Fitting a nanobody to a Pedobacter nuclear transport factor 2 family protein

A site that mixes oily and charged side chains poses a chemical problem: burying hydrocarbon is favorable, but stripping water from a charge is costly unless a new partner replaces it. Our target, a nuclear transport factor 2 family protein from Pedobacter, presents such a mixture, with phenylalanines beside arginines.

The target sequence is: MKRNLFVLLLLVVGSRALAQNTAPGGEEKAVKSAINQLFQGMLQADSALAAGAFDRGVVLQTIKTGSGNNMVQTDQLNSFLSFVARGKKGRFEERIVFTHVHIDGPLASVWTDYQFFNSGIFSHCGVNSFQLVKKEGGWKIVHLIDTRRKEPCKPQP

The starting nanobody is: QVQLVESGGGSVQAGGSLRLSCAASGRDSFLLEMAWFRQAPGKERENVAVILSFLYIEYYAESVKGRFTISRDNAKNTVYLQMNSLKPEDTAVYYCAATDTDPDILTEPSSVDYWGQGTQVTVSS

Here is the predicted structure of the unmutated complex.
């Protein structure tokens, strides 16, 4: 919580979180840009654009909830990219809010709220948890795991 | 050459549950968008549920919403239909259906590329 409006006014309190609150503006923008590239690739049905956001060794996972049991589904990157390529522009829209961005040198950990829309119709919402590594070609996602549900959903701008 | 094999059908009392499975095999079958349809005696074949691969987005016919759950296990290339609170009106042959094109068309039988042979579900009063 804390970066924030009341936080700056109140940073005097000395109970501030670690020296971090957020990364330097340039790196934070670059990390967010890598994540937005994924969702732009999906929205545009552009698998090359989406692929550029990932490290080739990325682990892609979804938590599938059931009555009393949570299961992890792991998907293969190339299969996901083939699915993106079969889409239509505007069909797969994920709207996110960056809630946490933490950067330590070449590592970034990012938490987003999201709502997903299929051809403009609400489908589901949840949280994305990203791990990224800074490589020569920029920040690349090395792990993505999400939750999904119909409700409750966090408000979107 | 894609093959779809259903299993799990049977007879059950009203209020009961059944779980159907459909295993897909063949080249590029992991790219298939999959659905369940059913055909009651004397009626046309109708869509029951659709699931999108990789996004796991689910769509349900209004008559089954809240009672049926479609799910997918990409590692096993298998789609499931969990049917709870079954009613005599759910009596039908249930068919697994798939397309390797636009999944939005899986709501109409004429748009299905691949059909399973079907499995009978009978719900007695």
């Amino acid at each position: 919580m804390k970066r924030n409006l009341f936080v700056l006014l109140l940073l005097v309190v000395g109970s501030r979180a670690l020296a971090q609150n957020t990364a330097p503006g340039g790196e934070e923008k670059a990390v967010k840009s890598a994540i937005n590239q994924l969702f732009q690739g999906m929205l545009q049905a552009d698998s090359a654009l989406a692929a550029g956001a990932f490290d080739r060794g990325v682990v892609l996972q979804t938590i599938k909830t059931g009555s009393g049991n949570n299961m992890v589904q792991t998907d293969q990157l190339n299969s996901f990219l083939s699915f993106v390529a079969r889409g239509k522009k505007g069909r797969f829209e994920e709207r996110i809010v960056f809630t946490h961005v933490h950067i330590d040198g070449p590592l970034a950990s990012v938490w987003t709220d999201y709502q997903f829309f299929n051809s403009g119709i609400f489908s589901h919402c949840g949280v994305n948890s990203f791990q990224l590594v800074k490589k020569e070609g920029g920040w690349k996602i090395v792990h993505l795991i999400d939750t999904r549900r119909k409700e409750p959903c966090k408000p979107q701008p | 050459q894609v093959q779809l094999v259903e299993s799990g059908g049977g007879s059950v009392q009203a209020g009961g549950s059944l779980r159907l499975s459909c295993a897909a095999s063949g080249r590029d079958s992991f790219l298939l968008e999959m659905a369940w349809f059913r055909q009651a005696p004397g009626k046309e074949r109708e869509n029951v549920a659709v699931i999108l691969s990789f996004l796991y987005i689910e769509y349900y016919a209004e008559s089954v919403k809240g009672r049926f759950t479609i799910s997918r296990d990409n590692a096993k290339n298998t789609v499931y239909l969990q049917m709870n609170s079954l009613k005599p009106e759910d009596t039908a042959v249930y068919y697994c259906a798939a397309t390797d094109t636009d999944p939005d068309i899986l709501t109409e039988p004429s748009s299905v590329d691949y059909w399973g042979q079907g499995t009978q579900v009978t719900v007695s009063s």

Nothing here rests on binding measurements; every structure and outcome is predicted. Numbering runs sequentially along each chain, without an antibody scheme. Changes are always in the binder, and the residues it contacts are always the target's. Each trial is compared with the parent sequence, the best design so far.

Trial 1 is L52W/D100K. In the binder's CDR2 loop, L52 only grazes target R91, F92 and N118, while D100 in CDR3 grazes R86. For this variant, predicted affinity improves, and both changes carry forward. W52 rests against F83, F92 and N118, whereas K100 remains peripheral. The larger ring probably fills space better, though its effect is not isolated.

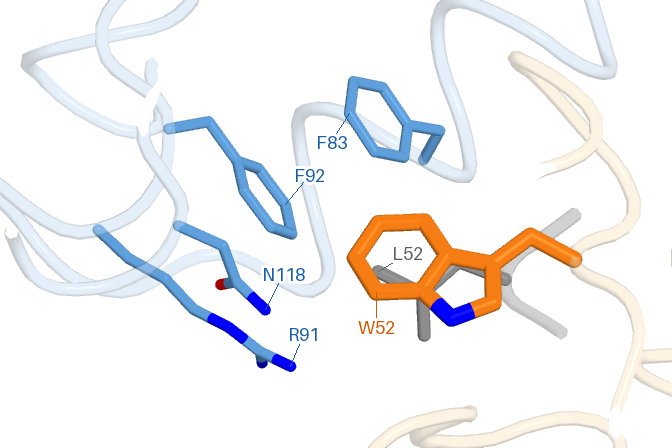
L52W beside target F83, R91, F92 and N118, with the old side chain gray, the new one orange and target residues blue. Dashes in these pictures mark polar contacts in a single prediction; only those that persist from model to model count as bonds in the text.

Trial 2, W52I/Y56L, replaces that tryptophan and a tyrosine that touches target K64 and Q73 and hydrogen-bonds to D75. If these changes go ahead, the parent sequence is expected to be the better binder, so it stays. No reliable pose emerges to explain why.

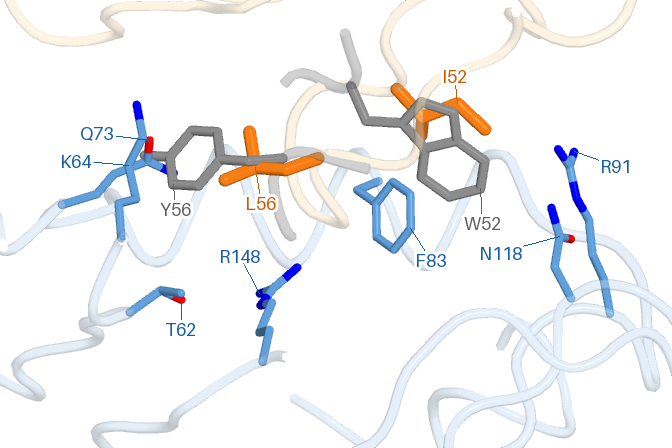
W52I/Y56L near target K64, Q73, F83 and N118.

Trial 3 is L32F/E33A/T101E. Binder L32 has no steady partner, E33 forms a salt bridge with target R86, and T101 has a backbone hydrogen bond to it. For predicted binding, the combination is beneficial and is kept. The pose shifts: F32 meets F83, R86, G87 and F92, and binder F30 gains S82, F83 and R86. This aromatic packing from CDR1 may outweigh the lost polar bonds.

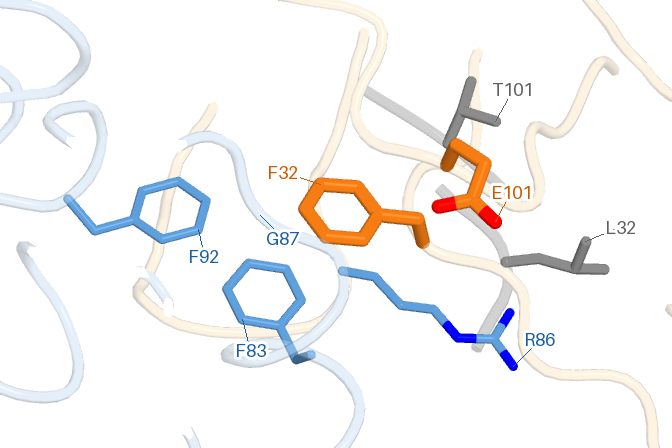
L32F and T101E near target F83, R86, G87 and F92, with the old binder laid onto the new pose.

Trial 4 is W52Y/F54W/Y56E. Binder W52 now touches target F83; F54 covers D75, S79, F80 and F83; and Y56 lies against H124 and R148. Modelled affinity afterward stands below that of the parent sequence. E56 gains salt bridges to K64 and R148, but Y52 has no steady contact and binder L55 loses M42. The ion pairs apparently cannot repay the lost packing.

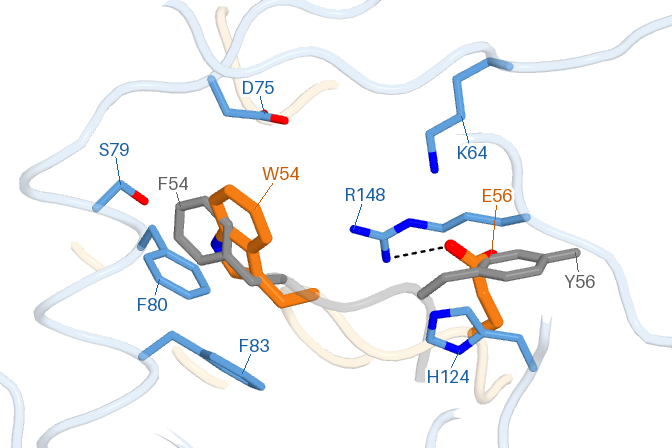
F54W and Y56E near target K64, D75, F80, F83 and R148.

Trial 5, W52L/S53L/F54Y, alters the same W52 and F54, plus S53, which brushes target F83. These changes leave predicted affinity about the same and are not kept. L52 reaches F83 and F92, L53 stays marginal, and Y54 holds only S79 and F83. Gains and losses may cancel.

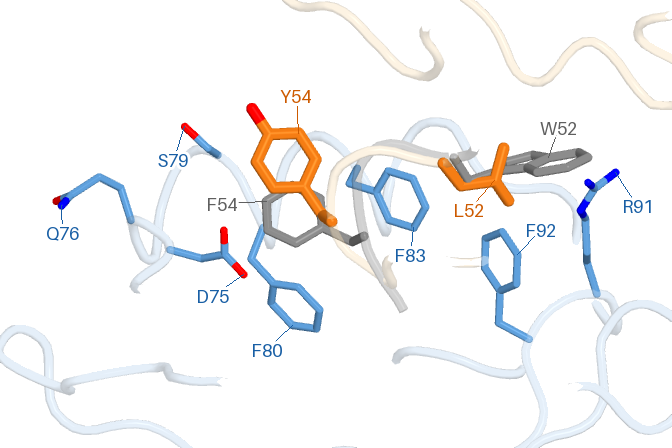
W52L and F54Y near target S79, F80, F83 and F92.

Trial 6 is Y56G/T99V. Binder Y56 leans on target H124 and R148, with a backbone hydrogen bond to H124; T99 has no steady partner. Computed affinity for this variant improves greatly, and it becomes the parent sequence. Neither new residue makes much contact, but binder W52 regains F92, while E101 and D102 engage R86. Glycine's small size and backbone freedom may let the loops settle, although V99 could also contribute.

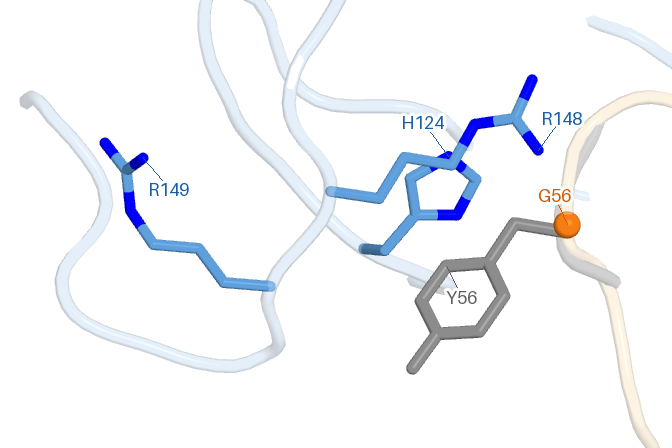
Y56G beside target H124, R148 and R149.

Trial 7 is F54L/L55D. Binder F54 still covers target D75, S79, F80 and F83, while L55 nestles among M42, F83, F92 and F116. With these changes made, the parent sequence is predicted to bind far better. The variant has no dependable pose, but burying a carboxylate among oily groups would plausibly be costly.

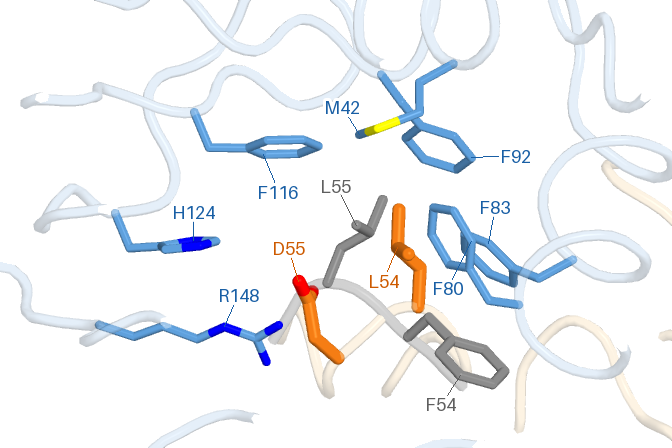
F54L/L55D laid onto the earlier pose, near target M42, F80, F83, F92 and F116.

Trial 8 is F32W/L55I/D102F. Binder F32 and L55 both touch target F83 and F92, while D102 hydrogen-bonds to the backbones of R86 and K88 and pairs with R91's charge. For modelled binding, the set is very harmful. With no trustworthy pose, the damage cannot be assigned to any one change.

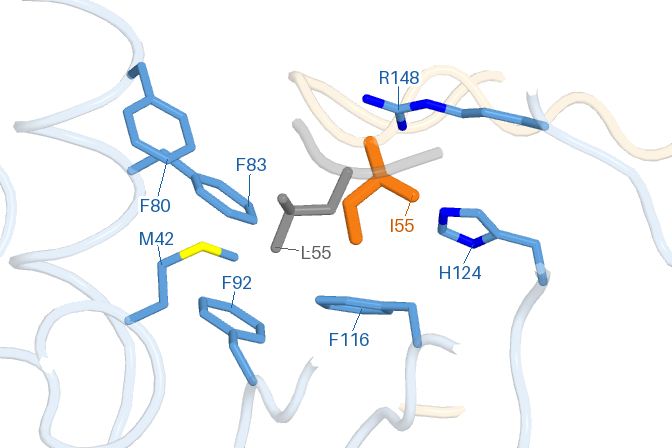
L55I among target M42, F83, F92 and F116.

Trial 9, L55G/E101S, replaces the leucine in that hydrophobic cluster and a glutamate resting on target R86. Predicted affinity stands far below that of the parent sequence. G55 keeps only a backbone hydrogen bond to H124, and S101 scarcely reaches R86. Lost side-chain packing is the likely cause.

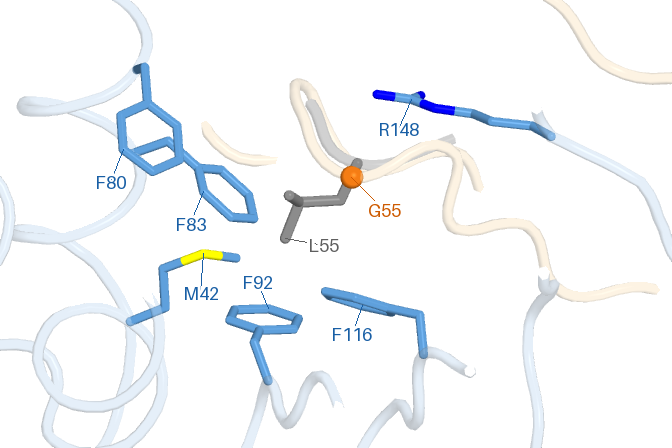
L55G among target M42, F83, F92 and F116.

Trial 10 is F54M/L55I/E101R, at positions whose target partners include F80, M42 and R86, respectively. Together, the changes decrease the binder's expected affinity. M54 retains the phenylalanine's partners, but I55 misses M42, and R101 brings positive charge close to R86. Both altered branching and repulsion could matter.

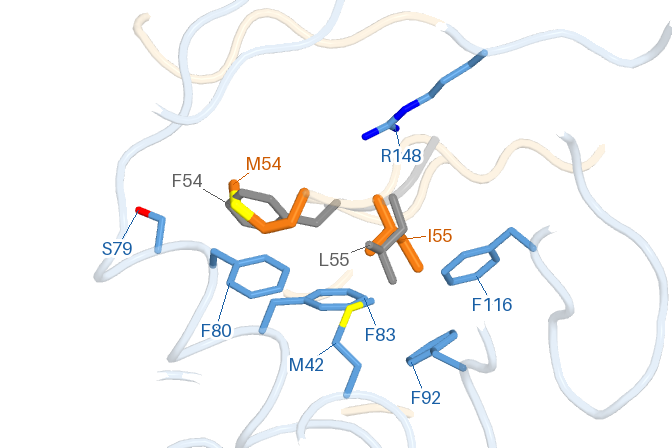
F54M and L55I near target M42, F80, F83 and F116.

Trial 11 is D28H/W52I. Binder D28 has no lasting contact, while W52 spans target F83 and F92. For this variant, computed affinity declines sharply. H28 also finds no partner, I52 keeps only F83, and binder L55 loses M42. The smaller residue at 52 may unsettle the surrounding packing.

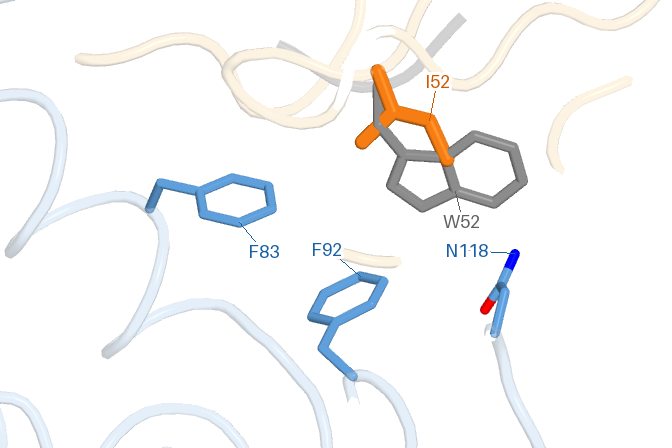
W52I beside target F83, F92 and N118.

Trial 12 is F30D/L55H/K100Q. Binder F30 lies on target S82, F83 and R86, L55 occupies the hydrophobic cluster, and K100 has a backbone hydrogen bond to R86. If these go ahead, the parent sequence is expected to be much the better binder. Q100 keeps that bond, D30 forms a salt bridge with R86, and H55 turns to R148. Polar contacts again seem a poor exchange for hydrophobic burial.

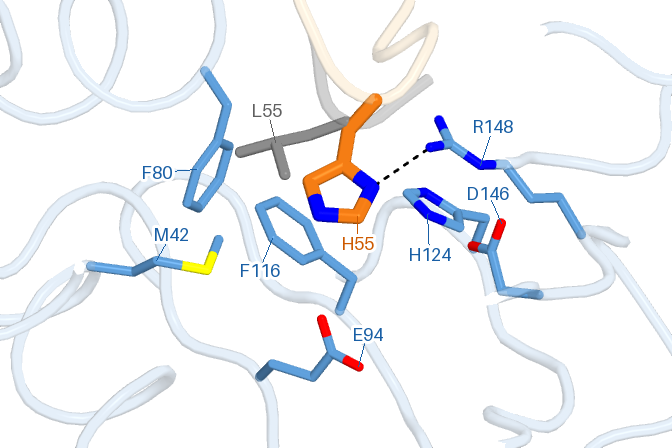
L55H near target M42, F116, H124 and R148.

Trial 13 is F32R/I57V. Binder F32 contacts target F83, R86, G87 and F92, and I57 contacts F92, F116 and N118. For predicted binding, the pair is severely harmful. No convincing pose results, though a positive charge near R86 and a shorter side chain at 57 are both plausible liabilities.

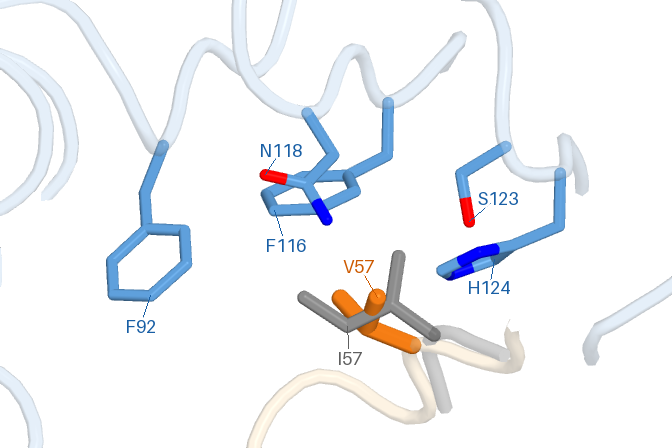
I57V beside target F92, F116 and N118.

Trial 14, F30L/W52L, exchanges two aromatic residues that touch target F83. Modelled affinity falls below that of the parent sequence. L52 preserves contact with F83 and F92, but L30 packs against S79 instead of S82, F83 and R86. Since W52L was tolerated in trial 5, suspicion falls on position 30, without proof.

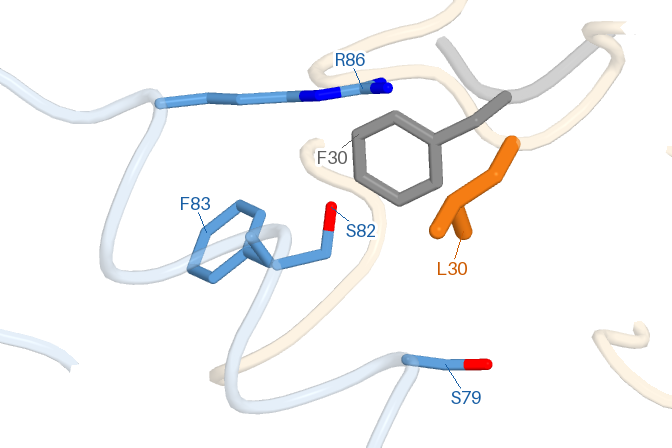
F30L beside target S79, S82, F83 and R86.

Trial 15, W52L/L55G, alters two residues sharing target F83 and F92. The changes greatly decrease the binder's predicted affinity. L52 still reaches both rings, but G55 merely skims H124 and R148, and binder I57 loses F116. As in trial 9, vacating the cluster probably hurts.

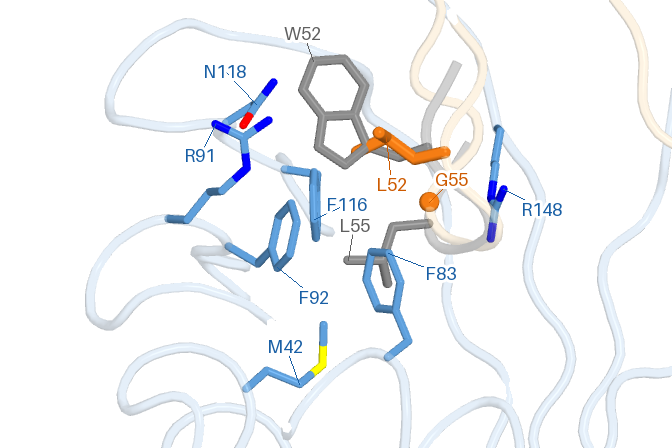
W52L/L55G near target M42, F83, F92 and F116.

Trial 16 is F54R/D104Y. Binder F54 sits against the target patch around F80; D104 has a salt bridge to K88 and a backbone hydrogen bond to R91. The variant's computed affinity declines steeply, and its pose is uncertain. Placing charge against aromatic rings and removing an ion pair could each contribute.

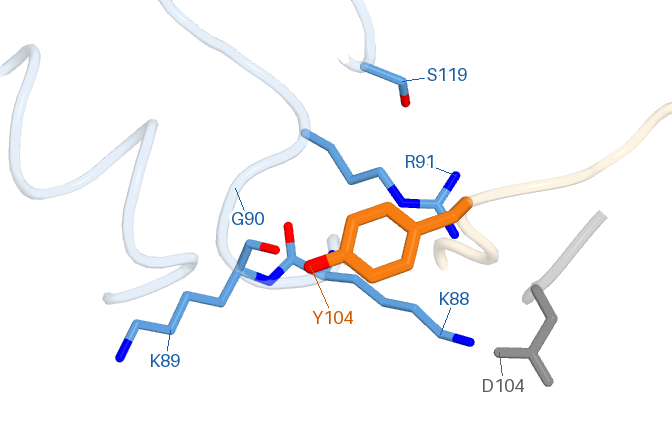
D104Y laid onto the earlier pose, near target K88 and R91.

Trial 17 is I57H/P103W. Binder I57 touches target F92, F116 and N118, and P103 has a backbone hydrogen bond to R91. With both replaced, the parent sequence is predicted to bind far better. No reliable pose shows why; histidine adds polarity, and losing proline may loosen CDR3.

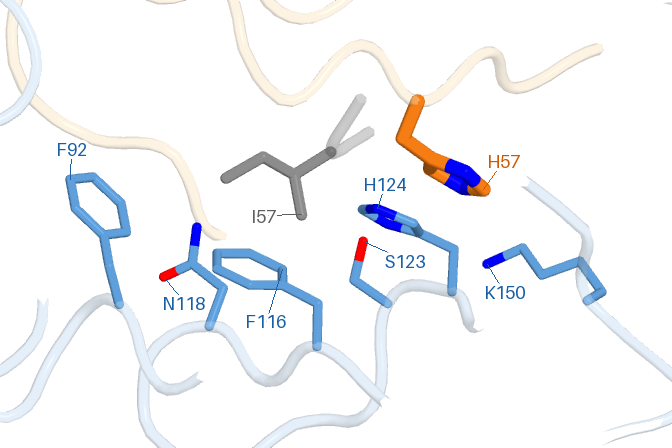
I57H near target F92, F116, N118 and H124.

The best design comes from trial 6 and carries L32F/E33A/L52W/Y56G/T99V/D100K/T101E. It has a confidently modelled interface and is predicted to bind far better than the starting nanobody.

Its sequence is: QVQLVESGGGSVQAGGSLRLSCAASGRDSFLFAMAWFRQAPGKERENVAVIWSFLGIEYYAESVKGRFTISRDNAKNTVYLQMNSLKPEDTAVYYCAAVKEDPDILTEPSSVDYWGQGTQVTVSS

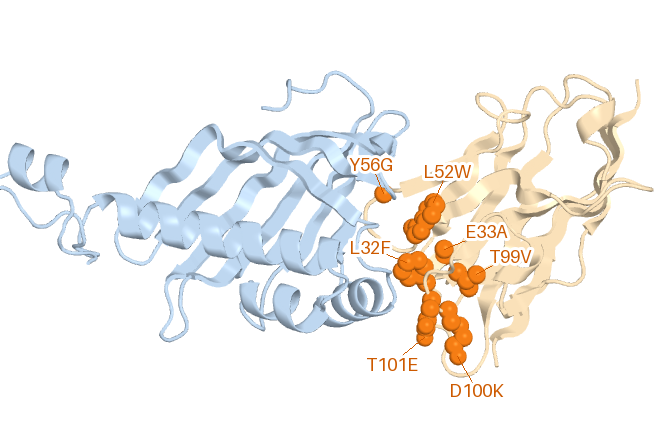
The final complex, with the target pale blue, the binder pale orange and side chains that differ from the start as orange spheres.

The predictions favor a binder that covers the target's hydrophobic surface around F83, F92 and F116, using aromatics at binder positions 30, 32, 52 and 54, leucine at 55 and isoleucine at 57. They also favor glycine at 56, tested only alongside V99, and an acidic CDR3 stretch, E101 to D104, facing target R86, K88 and R91. Because changes came in groups, these individual preferences are inferences. The predictions argue against shrinking or rebranching binder L55, putting charged residues or histidine into the hydrophobic positions, and removing the acids that face the target's basic residues.